Interviewer: The starting design is an antibody Fv against a DUF3791 domain-containing protein from Bacteroidales.

The target is: MKEEDKLLEFIIFCVESTAARLRRCGSDVYRKMKETGALEHYVKPYYDTLHTQGETYIVDSLLEYIFYRDARWLPDGYQPHHLTKEGGEKC

The starting design is: VH: QVQLQQSGPRLVRPSQTLSLTCAISGDSVDSPAESWSWIRQSPSRGLEWLGRTVYLVKWLNDYAVSVKSRITVNPDTSRNQFTLQLNSVTPEDTALYYCAREKLEGDYPYLAYWGQGTLVTVSS VL: QSALTQPASVSGSPGQSITISCTGTSSDIGYSDGVTWYQQHPDKAPKVLLYYVSKRPSGVSSRFSGSKSGNTASLTISGLQAEDQADYHCSSSGLSGRPVFGGGTKLTVL

In silico complex, binder last:
Amino acid sequence: MKEEDKLLEFIIFCVESTAARLRRCGSDVYRKMKETGALEHYVKPYYDTLHTQGETYIVDSLLEYIFYRDARWLPDGYQPHHLTKEGGEKC
Amino acid sequence: QVQLQQSGPRLVRPSQTLSLTCAISGDSVDSPAESWSWIRQSPSRGLEWLGRTVYLVKWLNDYAVSVKSRITVNPDTSRNQFTLQLNSVTPEDTALYYCAREKLEGDYPYLAYWGQGTLVTVSS
Amino acid sequence: QSALTQPASVSGSPGQSITISCTGTSSDIGYSDGVTWYQQHPDKAPKVLLYYVSKRPSGVSSRFSGSKSGNTASLTISGLQAEDQADYHCSSSGLSGRPVFGGGTKLTVL
């Protein structure tokens, strides 16, 4: 019971933080997280680790998850973390 | 066509560490957002999911509560494989061990690709 | 000790339909559509038959169908064939997202 409430609170946090980053409606972000599997394959299964992380990492990892499932939904010019890590893009 | 090939010892003594390897072909272990799991099967407990690992910005692990204190799942990108380590084994850990990869189709995961299985006996 | 309850065995004759049940808690099944069914022949790894309660992966016969009501998921095999003789496992990721399994059901085709 308490665990379900904490998970729901965390899901709301993920949706709202990502929506704020992208300047999009929370409902659109939630729908995309469901459609791409970010909710059921990532946020829920890895809750124990994710909820202890900072907002920046949580949002960055969610955007990267969505990128590998539906890159065109993200803003033009979005770069996944590992492509920009350590000084450059890989061709 | 992802293929998973298992290896490791078939006999382990009590209190030792069980180590199994799952080599991957047709995909990379660090393919972003791909989840790699270990499952075991015994007559007394049936199928039992043990844990998984995923690379997303960094490596994350998720372990079943029943084994969380004893389990480690380690990726090895140089050999394109991932390993199971289960510490302090007892005869209750005797089982057929499988590695598997989730397939993302729709909203919910399922274990689509399985290794061939490795029967591990824990006995004196 | 299985998190999900399945009958230990079921049997049927060729051409018949059979149903295998899988019952859990509301957090395992009732509030989650993450139900997957696996078929396992002797000495083989499990193979997915259905996921998301009722969806079939490419290459799985339409004779396999699934449903869920309350805390119970069901696998129905219609037009039973000899090669359907196998063990059948249900699984659910539930609200936690961690897979749990039923104890398995041995299907005998008479």

How does it sit?

Designer: Every structure and outcome here is computed, reflecting how a model rates each predicted interface, and none is measured. H: and L: mark the antibody's heavy and light chains, unprefixed residues are the target's, and numbering is sequential along each chain.

CDR-H2 lies across Tyr42, Tyr46 and Tyr57. CDR-H1 reaches Tyr65, Tyr68 and Arg69, and CDR-H3 meets His41. H:Lys68 and L:Arg98 form salt bridges with Asp48. This is our initial baseline, the best design so far, against which the next variant is compared.

Interviewer: What does H:Glu102Ala do in CDR-H3?

Designer: It underperforms in silico. The glutamate only grazes His41, and alanine makes no lasting contact. The acid may help shape the loop, but the contacts alone don't explain the loss.

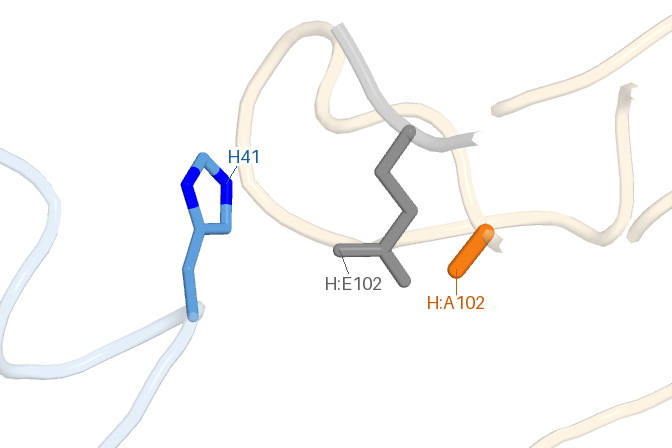
H:Glu102Ala near target His41, with the old side chain gray, the new one orange and the target blue. Only one of the repeated predictions is pictured each time, with dashes for its possible hydrogen bonds; the discussion ignores those that don't recur across predictions.

Interviewer: And L:Gly97Pro, in CDR-L3?

Designer: That is a predicted loss. Glycine brushes Pro45, while the proline variant cannot be placed reliably. Proline restricts the backbone, possibly ruling out a turn that glycine allows.

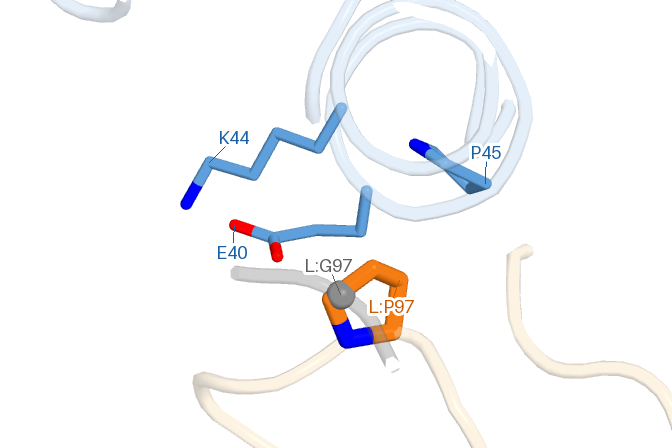
L:Gly97Pro with target Glu40, Lys44 and Pro45.

Interviewer: How does H:Val57Ile fare in CDR-H2?

Designer: It far outperforms the start in silico and becomes the baseline. Isoleucine keeps valine's packing against Tyr57, Ser61 and His81, and trades Glu64 for Asp60. Its extra carbon plausibly fits this helix surface better. Elsewhere, H:Gly106 gains a backbone hydrogen bond to His41, and H:Leu56 leaves Ser61.

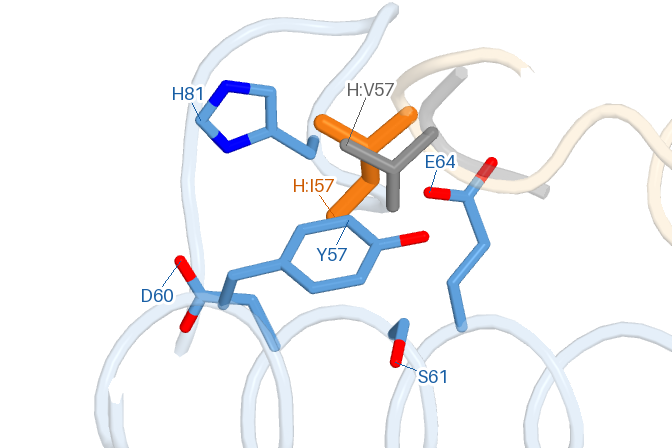
H:Val57Ile with target Tyr57, Asp60, Ser61, Glu64 and His81.

Interviewer: What about H:Pro32Phe/L:Gly97Arg?

Designer: The predicted effect is strongly negative. The CDR-H1 proline rests against Tyr68 and the glycine skims Pro45, but the variant has no dependable pose. Either larger side chain could crowd the interface, and this round cannot separate them.

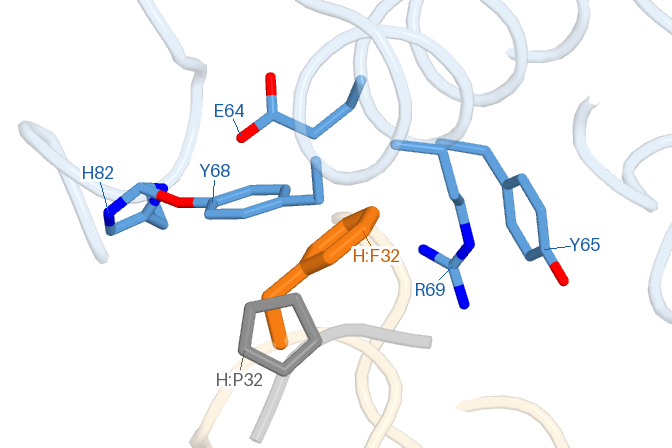
H:Pro32Phe with target Tyr65, Tyr68 and Arg69.

Interviewer: What happens with H:Tyr108His, in CDR-H3?

Designer: It is predicted to be neutral, so tyrosine stays. Either ring lies against Glu40. L:Tyr31 gains a hydrogen bond to Glu40 while H:Gly106 loses its bond to His41, perhaps an even exchange.

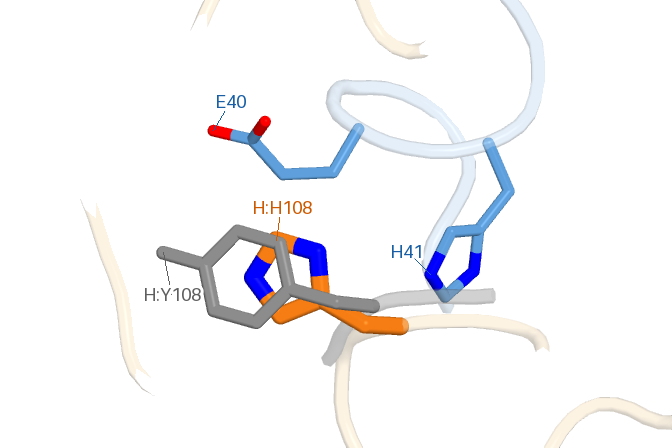
H:Tyr108His beside target Glu40 and His41.

Interviewer: And H:Lys103Ala, in the same loop?

Designer: It brings a predicted gain and is carried forward. Lysine has no stable partner, and alanine only grazes His41. H:Thr53 gains a backbone hydrogen bond to Tyr46, while H:Leu104 comes away from His41. The benefit looks indirect: removing a long, charged side chain may let the loops settle differently.

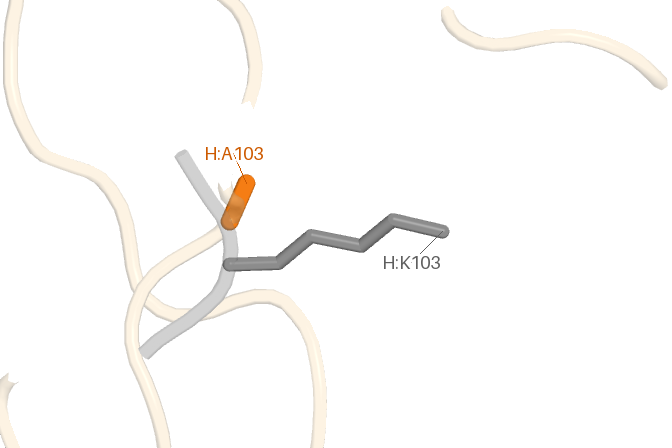
Close-up of H:Lys103Ala, with no target residue near enough to draw.

Interviewer: How does H:Ile57Ser/H:Pro109Tyr compare?

Designer: It underperforms by a wide margin in silico. Isoleucine nestles against Tyr57, Asp60, Ser61 and Glu64 in this baseline, whereas serine only skims Tyr57, Glu64 and His82. In CDR-H3, tyrosine meets His41 as proline does, but H:Tyr108 leaves Glu40. H:Thr53 also loses its bond to Tyr46. The lost isoleucine packing is a likely cause, though either substitution may contribute.

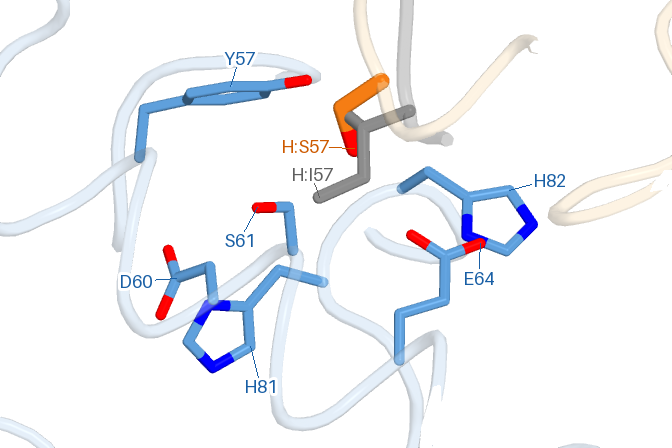
H:Ile57Ser with target Tyr57, Asp60, Ser61, Glu64 and His82.

Interviewer: What does H:Lys58Gln do in CDR-H2?

Designer: It roughly matches the baseline in silico, and lysine remains. Both side chains hydrogen-bond to Gln53 and lie along Tyr57, suggesting that reach and a polar tip matter more here than charge.

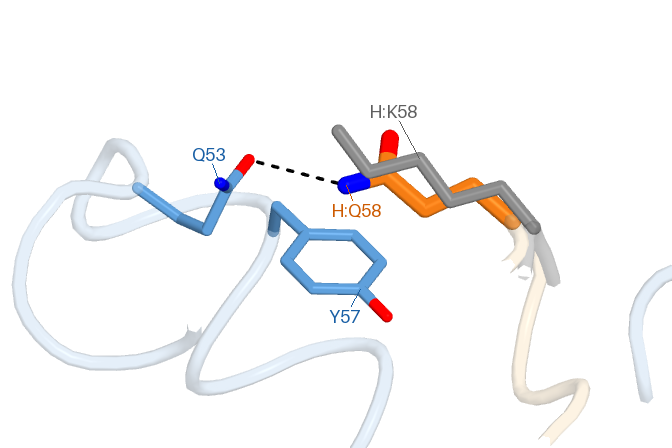
H:Lys58Gln with target Gln53 and Tyr57.

Interviewer: And H:Val54Trp, also in CDR-H2?

Designer: That is a large predicted loss. Valine sits against Tyr46. Tryptophan reaches Thr49 too, but the pose shifts: H:Arg52 leaves Pro45, H:Leu60 leaves Tyr42, and the H:Thr53 bond to Tyr46 disappears. The double ring seems too bulky to fit without displacing its neighbors.

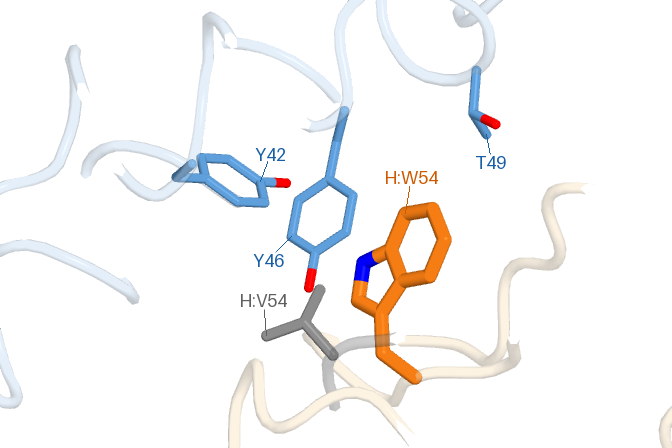
H:Val54Trp with target Tyr42, Tyr46 and Thr49.

Interviewer: What comes of H:Glu102Arg/H:Asp107Thr, in CDR-H3?

Designer: The pair is predicted to be strongly deleterious. Both acids lightly touch His41, and the aspartate also brushes Glu40. Arginine hydrogen-bonds to His41 and Tyr65, and threonine makes a backbone bond to His41, but the new positive charge sits near Arg69 and the antibody shifts. Repulsion may outweigh the added bonds, although neither substitution is tested alone.

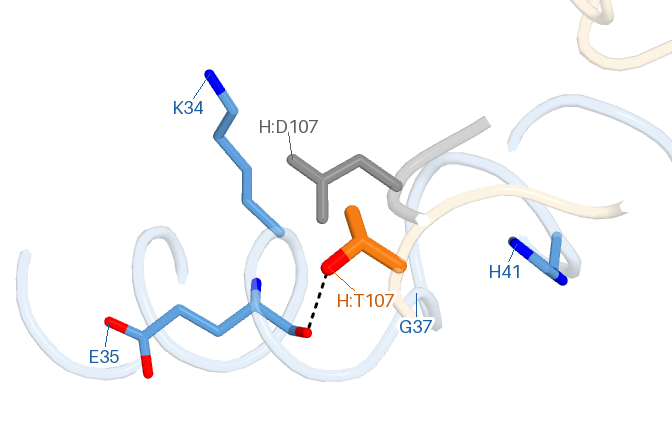
H:Asp107Thr with target Lys34, Glu35, Gly37 and His41.

Interviewer: What about H:Arg52Leu/H:Leu60Phe, in CDR-H2?

Designer: The predicted effect is sharply negative. Arginine covers Pro45 and Tyr46 and hydrogen-bonds to the Pro45 backbone, while H:Leu60 fits among Tyr42, Thr49 and Tyr57. The variant's placement is too uncertain to show what replaces those contacts. A lost bond, a crowding ring or both could be responsible.

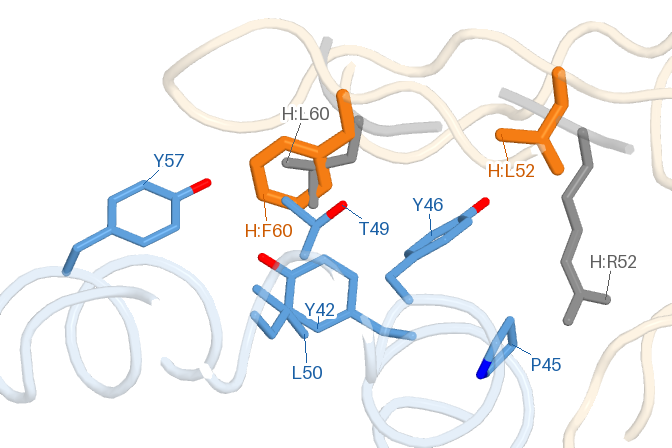
H:Arg52Leu/H:Leu60Phe with target Tyr42, Pro45, Tyr46, Thr49 and Tyr57.

Interviewer: How does H:Val54Ile/H:Asp107Tyr fare?

Designer: It outperforms the baseline in silico, and both substitutions are kept. Isoleucine holds Tyr46 and adds Tyr42. Where aspartate only brushes Glu40 and His41, tyrosine lies against Lys34 and Glu35 on a helix. Both add packing, so this round alone cannot divide the credit.

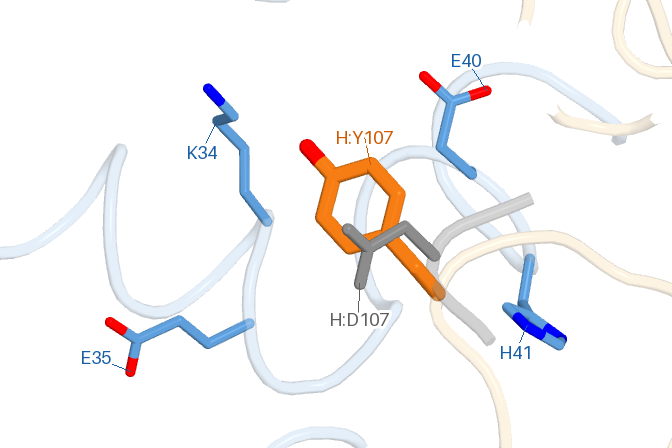
H:Asp107Tyr with target Lys34, Glu35, Glu40 and His41.

Interviewer: And H:Ile54Val, with H:Tyr107 still in place?

Designer: The reversal is a predicted loss, so isoleucine stays. Valine retains Tyr46 but gives up Tyr42. This isolates a contribution from isoleucine, whose extra carbon apparently spans both rings without the disruption seen with tryptophan.

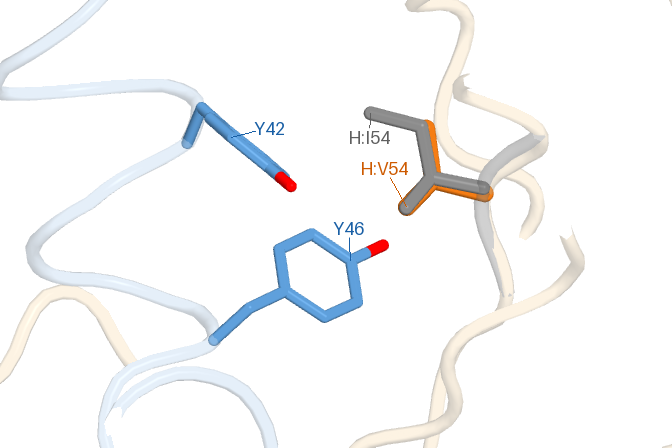
H:Ile54Val with target Tyr42 and Tyr46.

Interviewer: What does H:Ile57Val/L:Arg98Ala do?

Designer: It underperforms heavily in silico. Valine keeps isoleucine's packing partners and adds a backbone hydrogen bond to Glu64. Alanine removes the CDR-L3 salt bridge to Asp48, and H:Leu60 leaves Thr49. The bridge may matter, but the earlier comparison of valine and isoleucine suggests that the smaller side chain could explain much of the loss.

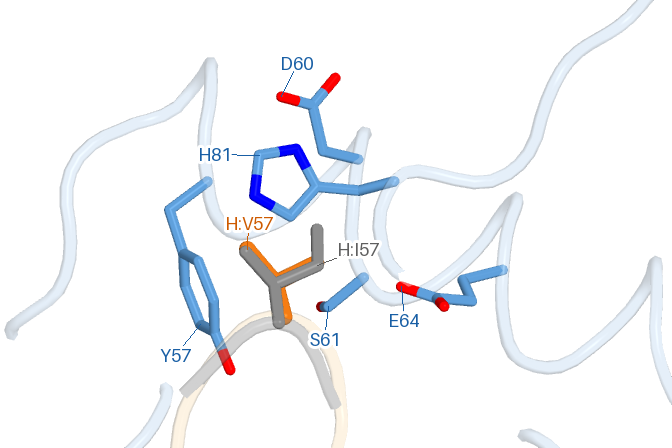
H:Ile57Val with target Tyr57, Asp60, Ser61, Glu64 and His81.

Interviewer: How about H:Pro32Asn/H:Ile57Lys?

Designer: Together they are predicted to be neutral, and neither is kept. Asparagine exchanges proline's Tyr68 contact for a backbone hydrogen bond to Arg69, while H:Ala33 takes up Tyr68. Lysine loses Ser61 and His81 but still lies along Tyr57 and Asp60, and forms a salt bridge with Glu64. Its long carbon chain may partly stand in for isoleucine, though one substitution could be masking the other.

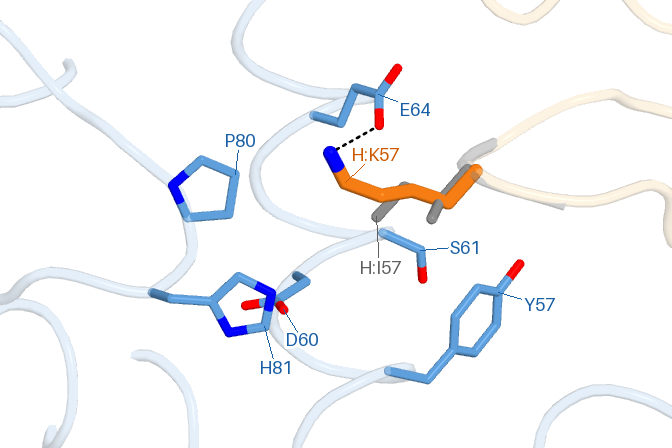
H:Ile57Lys with target Tyr57, Asp60, Ser61, Glu64 and His81.

Interviewer: And L:Arg98Asn?

Designer: There is little predicted change, and arginine remains. Asparagine gives up the Asp48 salt bridge and only grazes Pro45. Meanwhile, the framework residue H:Asp62 escapes the like charge of Asp48 and settles against Pro45, and H:Ser35 hydrogen-bonds to His41. These adjustments may compensate, so the bridge appears dispensable.

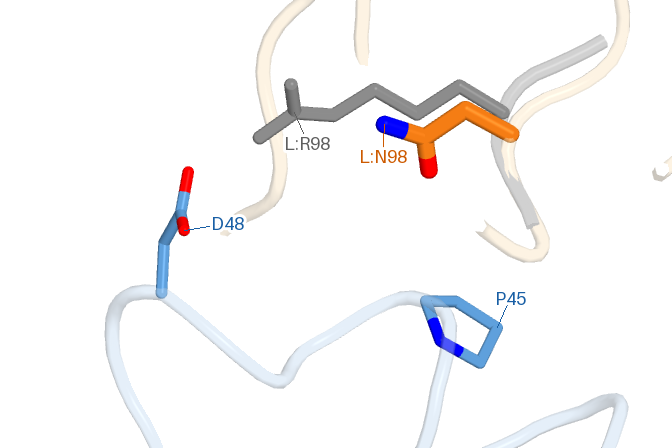
L:Arg98Asn with target Pro45 and Asp48.

Interviewer: Which design ranks highest overall?

Designer: The one carrying H:Val54Ile/H:Val57Ile/H:Lys103Ala/H:Asp107Tyr. It far outperforms the start in silico, and its interface is predicted with confidence.

Its sequence is: VH: QVQLQQSGPRLVRPSQTLSLTCAISGDSVDSPAESWSWIRQSPSRGLEWLGRTIYLIKWLNDYAVSVKSRITVNPDTSRNQFTLQLNSVTPEDTALYYCAREALEGYYPYLAYWGQGTLVTVSS VL: QSALTQPASVSGSPGQSITISCTGTSSDIGYSDGVTWYQQHPDKAPKVLLYYVSKRPSGVSSRFSGSKSGNTASLTISGLQAEDQADYHCSSSGLSGRPVFGGGTKLTVL

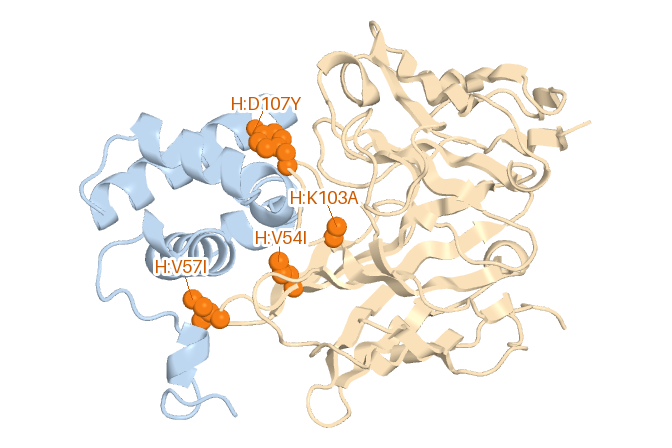
The whole final complex, with the target pale blue, the antibody pale orange and the side chains that differ from the start as orange spheres.

Interviewer: What does this target want from a binder?

Designer: The predictions favor a closely fitted, largely hydrophobic CDR-H2, with H:Ile54 spanning Tyr42 and Tyr46, and H:Ile57 against Tyr57, Asp60, Ser61 and His81. H:Arg52, H:Leu56 and H:Leu60 complete that patch, though none is tested alone. In CDR-H3 they favor keeping H:Glu102 beside a small H:Ala103. The ring of H:Tyr107 extends the interface to Lys34 and Glu35, but its own share of the gain is unresolved.

There is predicted room for glutamine at H:58, histidine at H:108 and asparagine at L:98. The predictions disfavor valine or tryptophan at H:54, valine at H:57 and proline at L:97. On the weaker evidence of paired substitutions, they also caution against serine at H:57, bulk at H:32, H:60 or L:97, and a positive charge near Arg69. Added contacts seem to help most when they leave the surrounding fit intact.